The target is a transposase IS204/IS1001/IS1096/IS1165 DDE domain-containing protein from Bacillaceae.

Target sequence: MPRVIAIDEFKGDADGKRFQLNVVDVENRRIIDILPDRKVETMEEYLKSCDTGKVEIVVMDLSRSFKQAIRKALGNPLIIADRFHFMRQVYWAFDEVRREVQKGLPKKDRIRMKRSKKLLWKSWIACSDNQKKKIQQLLEIDTRLKEAYDLKHALDMWFKESDEYSVAAGLEACLKKLKASTLDGFHRVAGTFKRWRQEILQSFMYPYNNGYIEGVNNTIKVLKRLSYGIKNFERMRKKILWQQEVKLVLK

Starting nanobody, numbered sequentially along the chain: QVQLQESGGGLVQAGGSLRLSCAASRSTSRIINANWYRQPPGMQRELVATISFYGYTEYADSVKGRFTISRDRARNTVYLQMNSLKPEDTGVYYCNAHVRQRDRRSLGKYWGQGTQVTVSS

All structures and binding effects described here are inferred by computation, and none has been measured.

The first variant combines Arg30Ser in CDR1 with Arg100Ser in CDR3, and it is predicted to bind far worse than the starting design, our initial baseline. Arg30 lies against target Tyr165 and hydrogen-bonds to it, while Arg100 reaches target Glu164 with a salt bridge and the Met205 backbone with a hydrogen bond. With the serines, no reliable binding arrangement emerges. Serine probably lacks the reach and charge, though either mutation could be responsible.

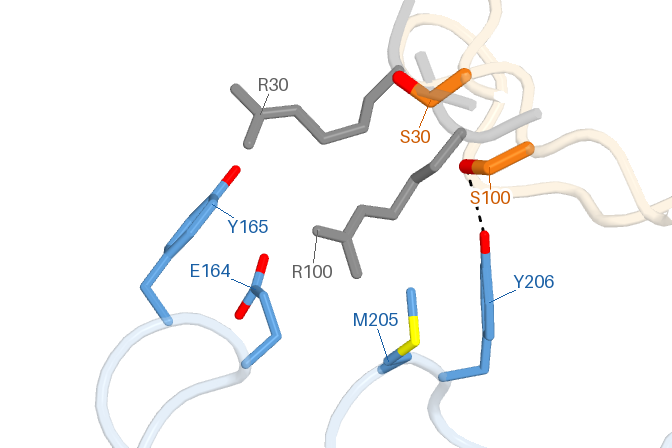
Arg30Ser and Arg100Ser near target Glu164, Tyr165 and Met205, with old side chains gray, new ones orange and target residues blue. Dashes in these pictures mark polar contacts in a single prediction; a bond that most other predictions lack is treated as absent in the text.

His98Tyr and Gly108Tyr, both in CDR3, come out far ahead in the prediction. His98 hydrogen-bonds to target Glu56 and Tyr206 and touches Ile57, Leu78 and Tyr206. Tyr98 instead rests against Glu56 and Leu78 and hydrogen-bonds to their backbones. Tyr108 meets target Arg3, where glycine makes no lasting contact, and the binder's Lys109 gains a backbone hydrogen bond to target Glu56. The credit cannot be divided here, and both tyrosines enter the baseline.

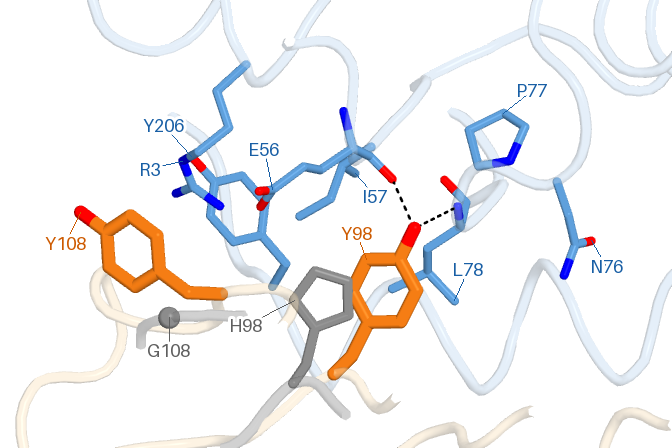
His98Tyr and Gly108Tyr with target Arg3, Glu56, Leu78 and Tyr206.

Replacing those tyrosines through Tyr98Ile and Tyr108Lys gives a variant predicted to bind much worse. Ile98 still touches target Leu78 but has no hydroxyl for the backbone hydrogen bonds. Lys108 only grazes target Arg3 and Glu56, so both positions lose contact.

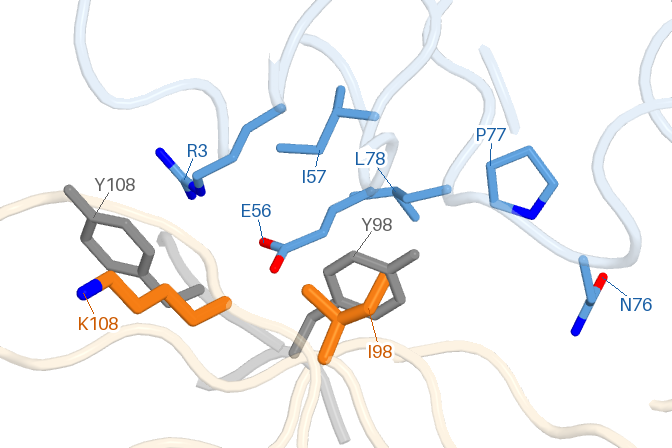
Tyr98Ile and Tyr108Lys with target Arg3, Glu56 and Leu78.

Asn35Lys, alone in CDR1, falls far behind in the prediction. The baseline's Asn35 hydrogen-bonds to target Asn76, whereas the lysine variant cannot be placed on the target with confidence. A long, charged side chain probably fits poorly where a short, neutral amide sits.

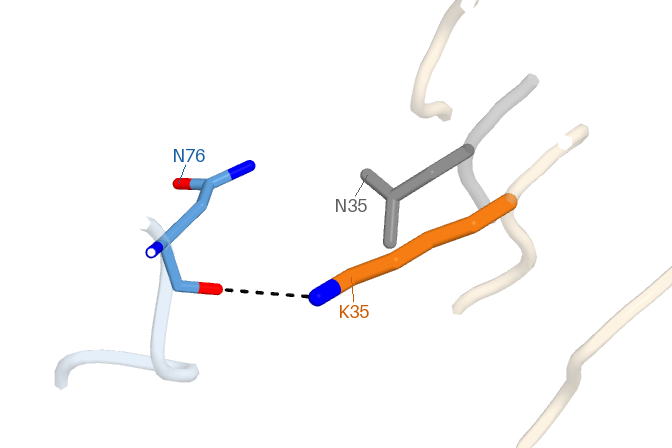
Asn35Lys beside target Asn76.

Tyr56Phe in CDR2, paired with Tyr108Asn, is predicted to bind worse. Phe56 preserves the ring's contact with target Gln198 and adds Arg197, but Asn108 loses hold of target Arg3. The binder's Asn35 and Ser52 also lose their hydrogen bonds, while its Ile32 and Asn33 gain contact with target Tyr206. The missing ring at 108 is a plausible cause, though it is not tested alone.

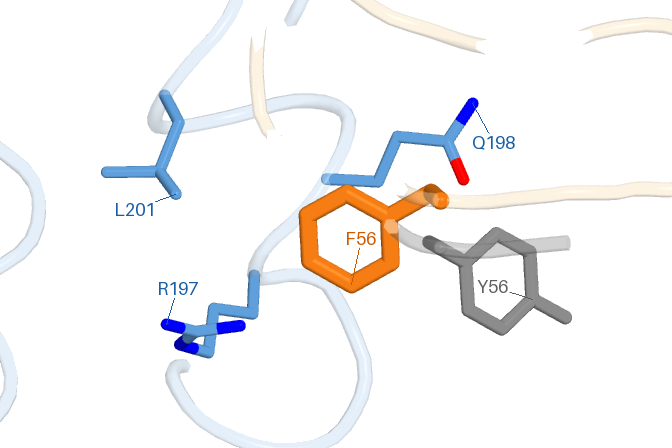
Tyr56Phe with target Arg197 and Gln198.

With Tyr54Ala in CDR2 and Tyr108Asp, the design comes out far behind in the prediction. Tyr54 covers a hydrophobic patch on the target's helices, formed by Val167, Ala168 and Leu201, and hydrogen-bonds to the Glu164 backbone. Alanine is too small for either job, and aspartate removes the ring that meets target Arg3. No dependable complex is obtained.

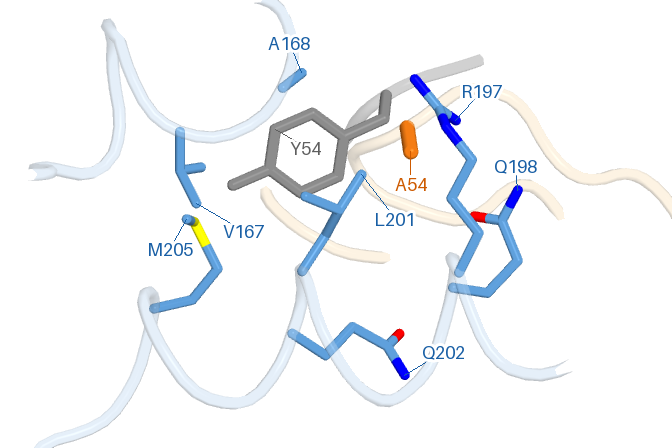
Tyr54Ala with target Val167, Ala168 and Leu201.

Ser52Asn in CDR2 comes out about level in the prediction. Both side chains hydrogen-bond to target Gln198, suggesting that either small polar residue serves. The baseline keeps serine.

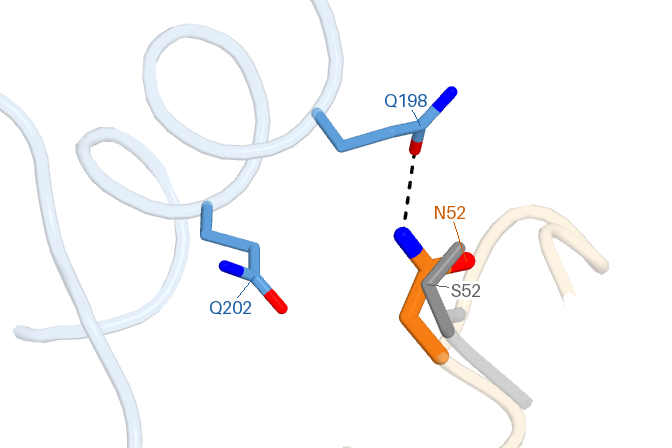
Ser52Asn with target Gln198 and Gln202.

Tyr98Leu on its own is predicted to bind far worse. Like isoleucine, leucine retains contact with target Leu78 but loses Glu56 and the backbone hydrogen bonds. A new salt bridge from binder Arg30 to target Glu164 does not compensate. Because this mutation stands alone, we can infer that hydrophobic bulk is insufficient at 98, where tyrosine supplies both a ring and a hydroxyl.

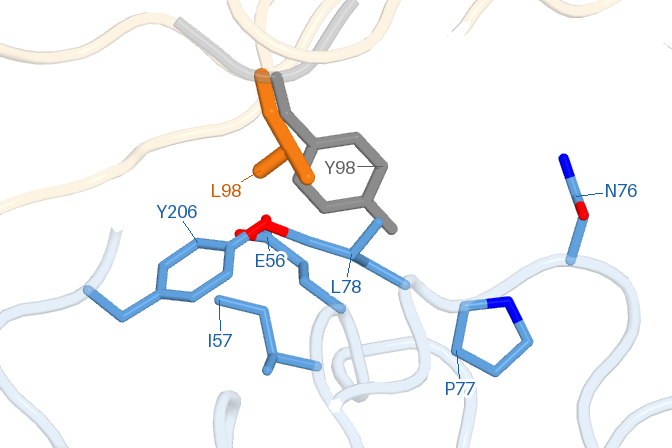
Tyr98Leu with target Glu56, Ile57 and Leu78.

Asn35Leu together with Tyr108Asp comes out behind in the prediction. Leucine cannot reproduce the hydrogen bond to target Asn76 and hardly reaches it. Asp108 merely brushes target Arg3, so opposite charges do not guarantee a salt bridge. The binder's Lys109 also loses its backbone hydrogen bond to target Glu56.

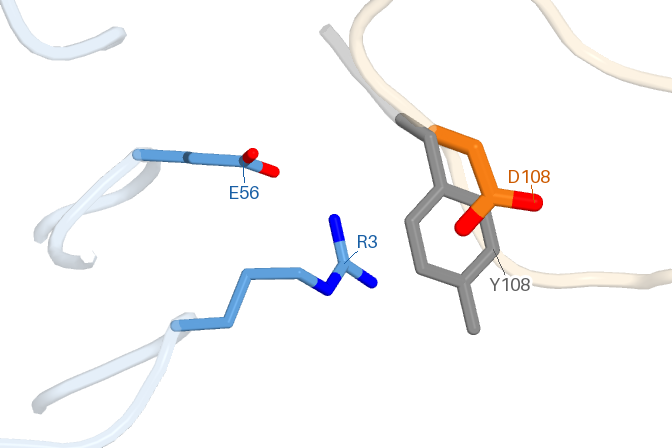
Tyr108Asp with target Arg3 and Glu56.

The single CDR3 mutation Leu107Val is predicted to bind better. Leu107 touches target Met205 and Tyr206, and its backbone hydrogen-bonds to Arg3. Valine gives up Met205, keeps the rest and adds a backbone hydrogen bond to target Tyr208. The binder's Ile32, Asn33 and Tyr98 gain contacts with target Tyr206, although its Asn35 and Leu47 let go of target Asn76. The shorter side chain may let the loop settle closer. Val107 joins the baseline.

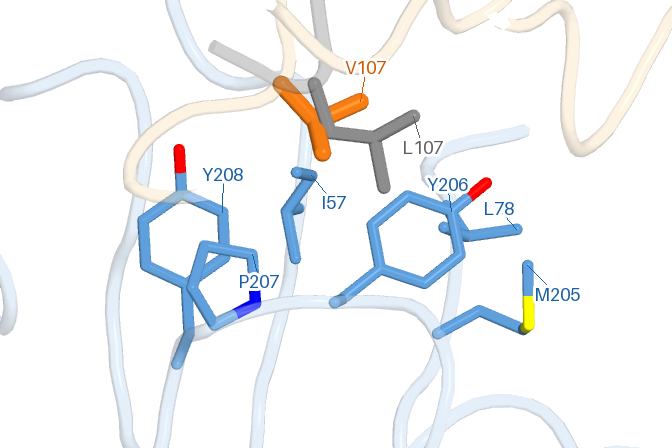
Leu107Val with target Met205, Tyr206 and Tyr208.

Tyr54Leu with Val107Ala lands behind this new baseline in the prediction. Ala107 maintains the same target partners as valine. Leu54, however, retains only target Met205, losing Val167, Ala168, Leu201 and the hydrogen bond to the Glu164 backbone. The contacts point toward position 54, but the pairing leaves that unproven.

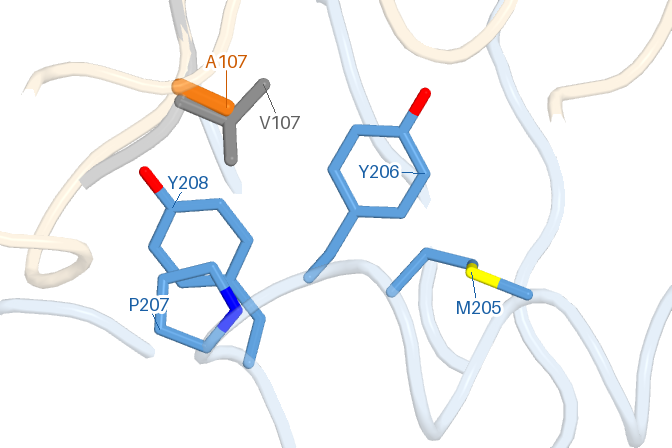
Val107Ala with target Met205, Tyr206 and Tyr208.

A variant carrying Asn33Tyr in CDR1 and Tyr54Asn is predicted to bind much worse. Asn33 sits against target Leu78 and hydrogen-bonds to Gln202 and Tyr206, a space that tyrosine may overcrowd. Asn54 offers little to the hydrophobic patch. With no trustworthy arrangement of the complex, both explanations remain tentative.

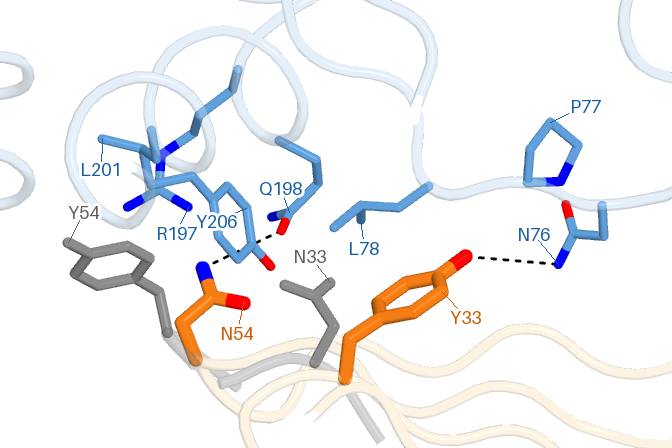
Asn33Tyr and Tyr54Asn with target Leu78, Leu201 and Tyr206.

Tyr56Phe combined with Tyr98Lys finishes far behind in the prediction. No convincing complex forms, so the old contacts, Tyr56 with target Gln198 and Tyr98 around target Glu56 and Leu78, have no clear replacements. Since Phe56 keeps its contact in an earlier variant, suspicion falls mainly on the lysine.

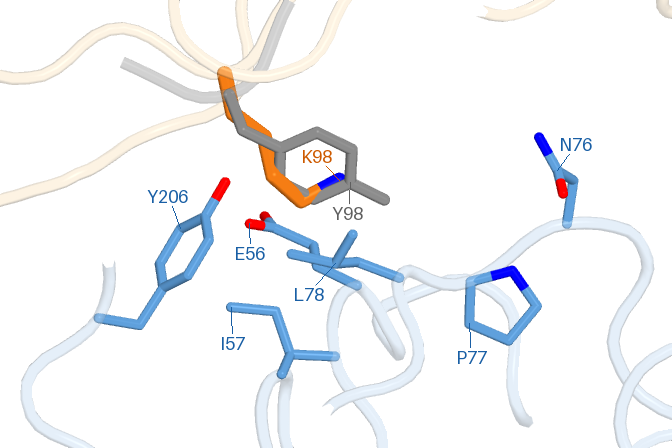
Tyr98Lys with target Glu56, Leu78 and Tyr206.

Ile32Asn in CDR1 and Lys109Arg in CDR3 together are predicted to bind better. Ile32 makes nonpolar contact with target Met205 and Tyr206; asparagine stays against Met205 and hydrogen-bonds to Tyr206. Arg109 keeps lysine's contacts with target Glu56 and adds a hydrogen bond to the Val55 backbone. The binder also regains its Asn35 and Leu47 contacts with target Asn76 and the salt bridge from its Glu58 to target Arg71, while its Asn33 and Tyr98 loosen from target Tyr206. Either mutation may contribute, and both pass into the baseline.

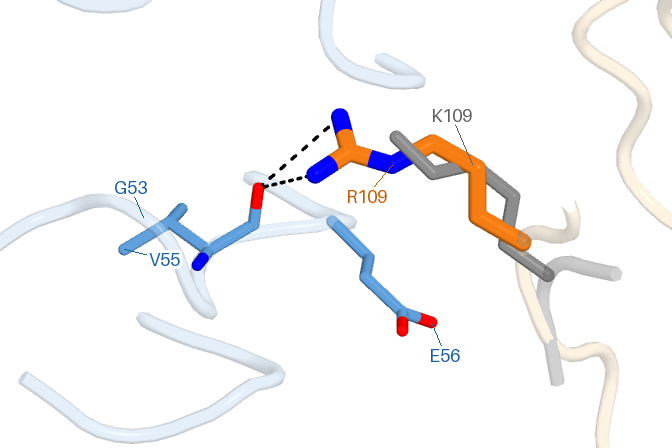
Lys109Arg with target Gly53, Val55 and Glu56.

Asn32Lys plus Thr50Val in CDR2 comes out far behind in the prediction. Lys32 still touches target Met205 but trades the Tyr206 hydrogen bond for a salt bridge to target Glu164, and the binder's Arg30 loses its own bridge to that glutamate. The lysine may simply displace an existing partner. Position 50 scarcely contacts target Asn76 either way, so the contacts say little about valine's share.

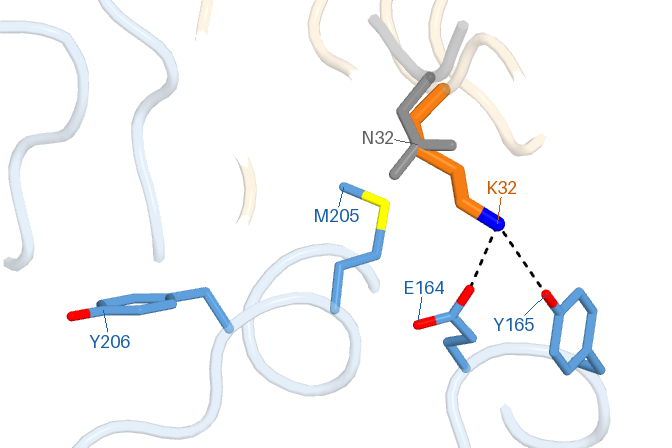
Asn32Lys with target Glu164, Met205 and Tyr206.

Tyr98Lys by itself is predicted to bind far worse. The nanobody adopts a different orientation, with Lys98 forming a salt bridge to target Glu161, in place of tyrosine's contacts with Glu56 and Leu78. This suggests that Tyr98 helps hold the whole binder in position.

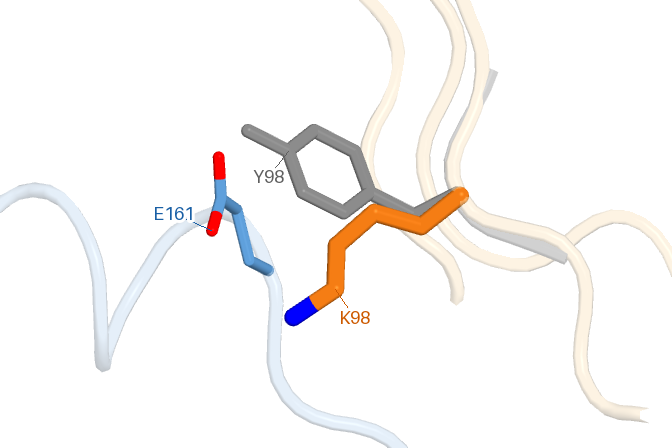
Tyr98Lys with target Glu161, the old binder laid onto the new pose.

The best design carries Ile32Asn, His98Tyr, Leu107Val, Gly108Tyr and Lys109Arg. It is predicted to bind far better than the start, with a confidently modelled interface.

Final sequence: QVQLQESGGGLVQAGGSLRLSCAASRSTSRINNANWYRQPPGMQRELVATISFYGYTEYADSVKGRFTISRDRARNTVYLQMNSLKPEDTGVYYCNAYVRQRDRRSVYRYWGQGTQVTVSS

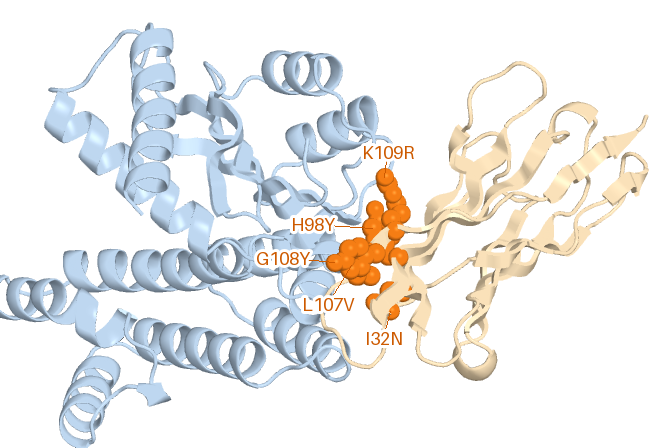
The final complex, with the target pale blue, the binder pale orange and side chains that differ from the start as orange spheres.

Against this target, the predictions most clearly favor tyrosine at binder position 98, lying against target Glu56 and Leu78 and hydrogen-bonding to their backbones. They also favor tyrosine at 54, over the target's hydrophobic helical patch, and at 108, beside target Arg3, although both conclusions rest on paired mutations. At 107, valine does better than leucine near target Tyr206 and Tyr208.

Around these anchors, the favored binder has compact polar residues: Asn32 for target Tyr206, Asn33 for Gln202, Asn35 for Asn76, and serine or asparagine at 52 for Gln198. Its Arg30 and Arg100 pair with target Glu164, its Glu58 pairs with target Arg71, and its Arg109 reaches the target's Val55 backbone.

The predictions argue against aliphatic residues or lysine at 98 and against lysine at 35. Less directly, they discourage shrinking 54 or 108, enlarging 33, placing lysine at 32 and removing the arginines at 30 and 100 together. A new salt bridge is of little predicted value when it comes at the cost of contacts that already fit.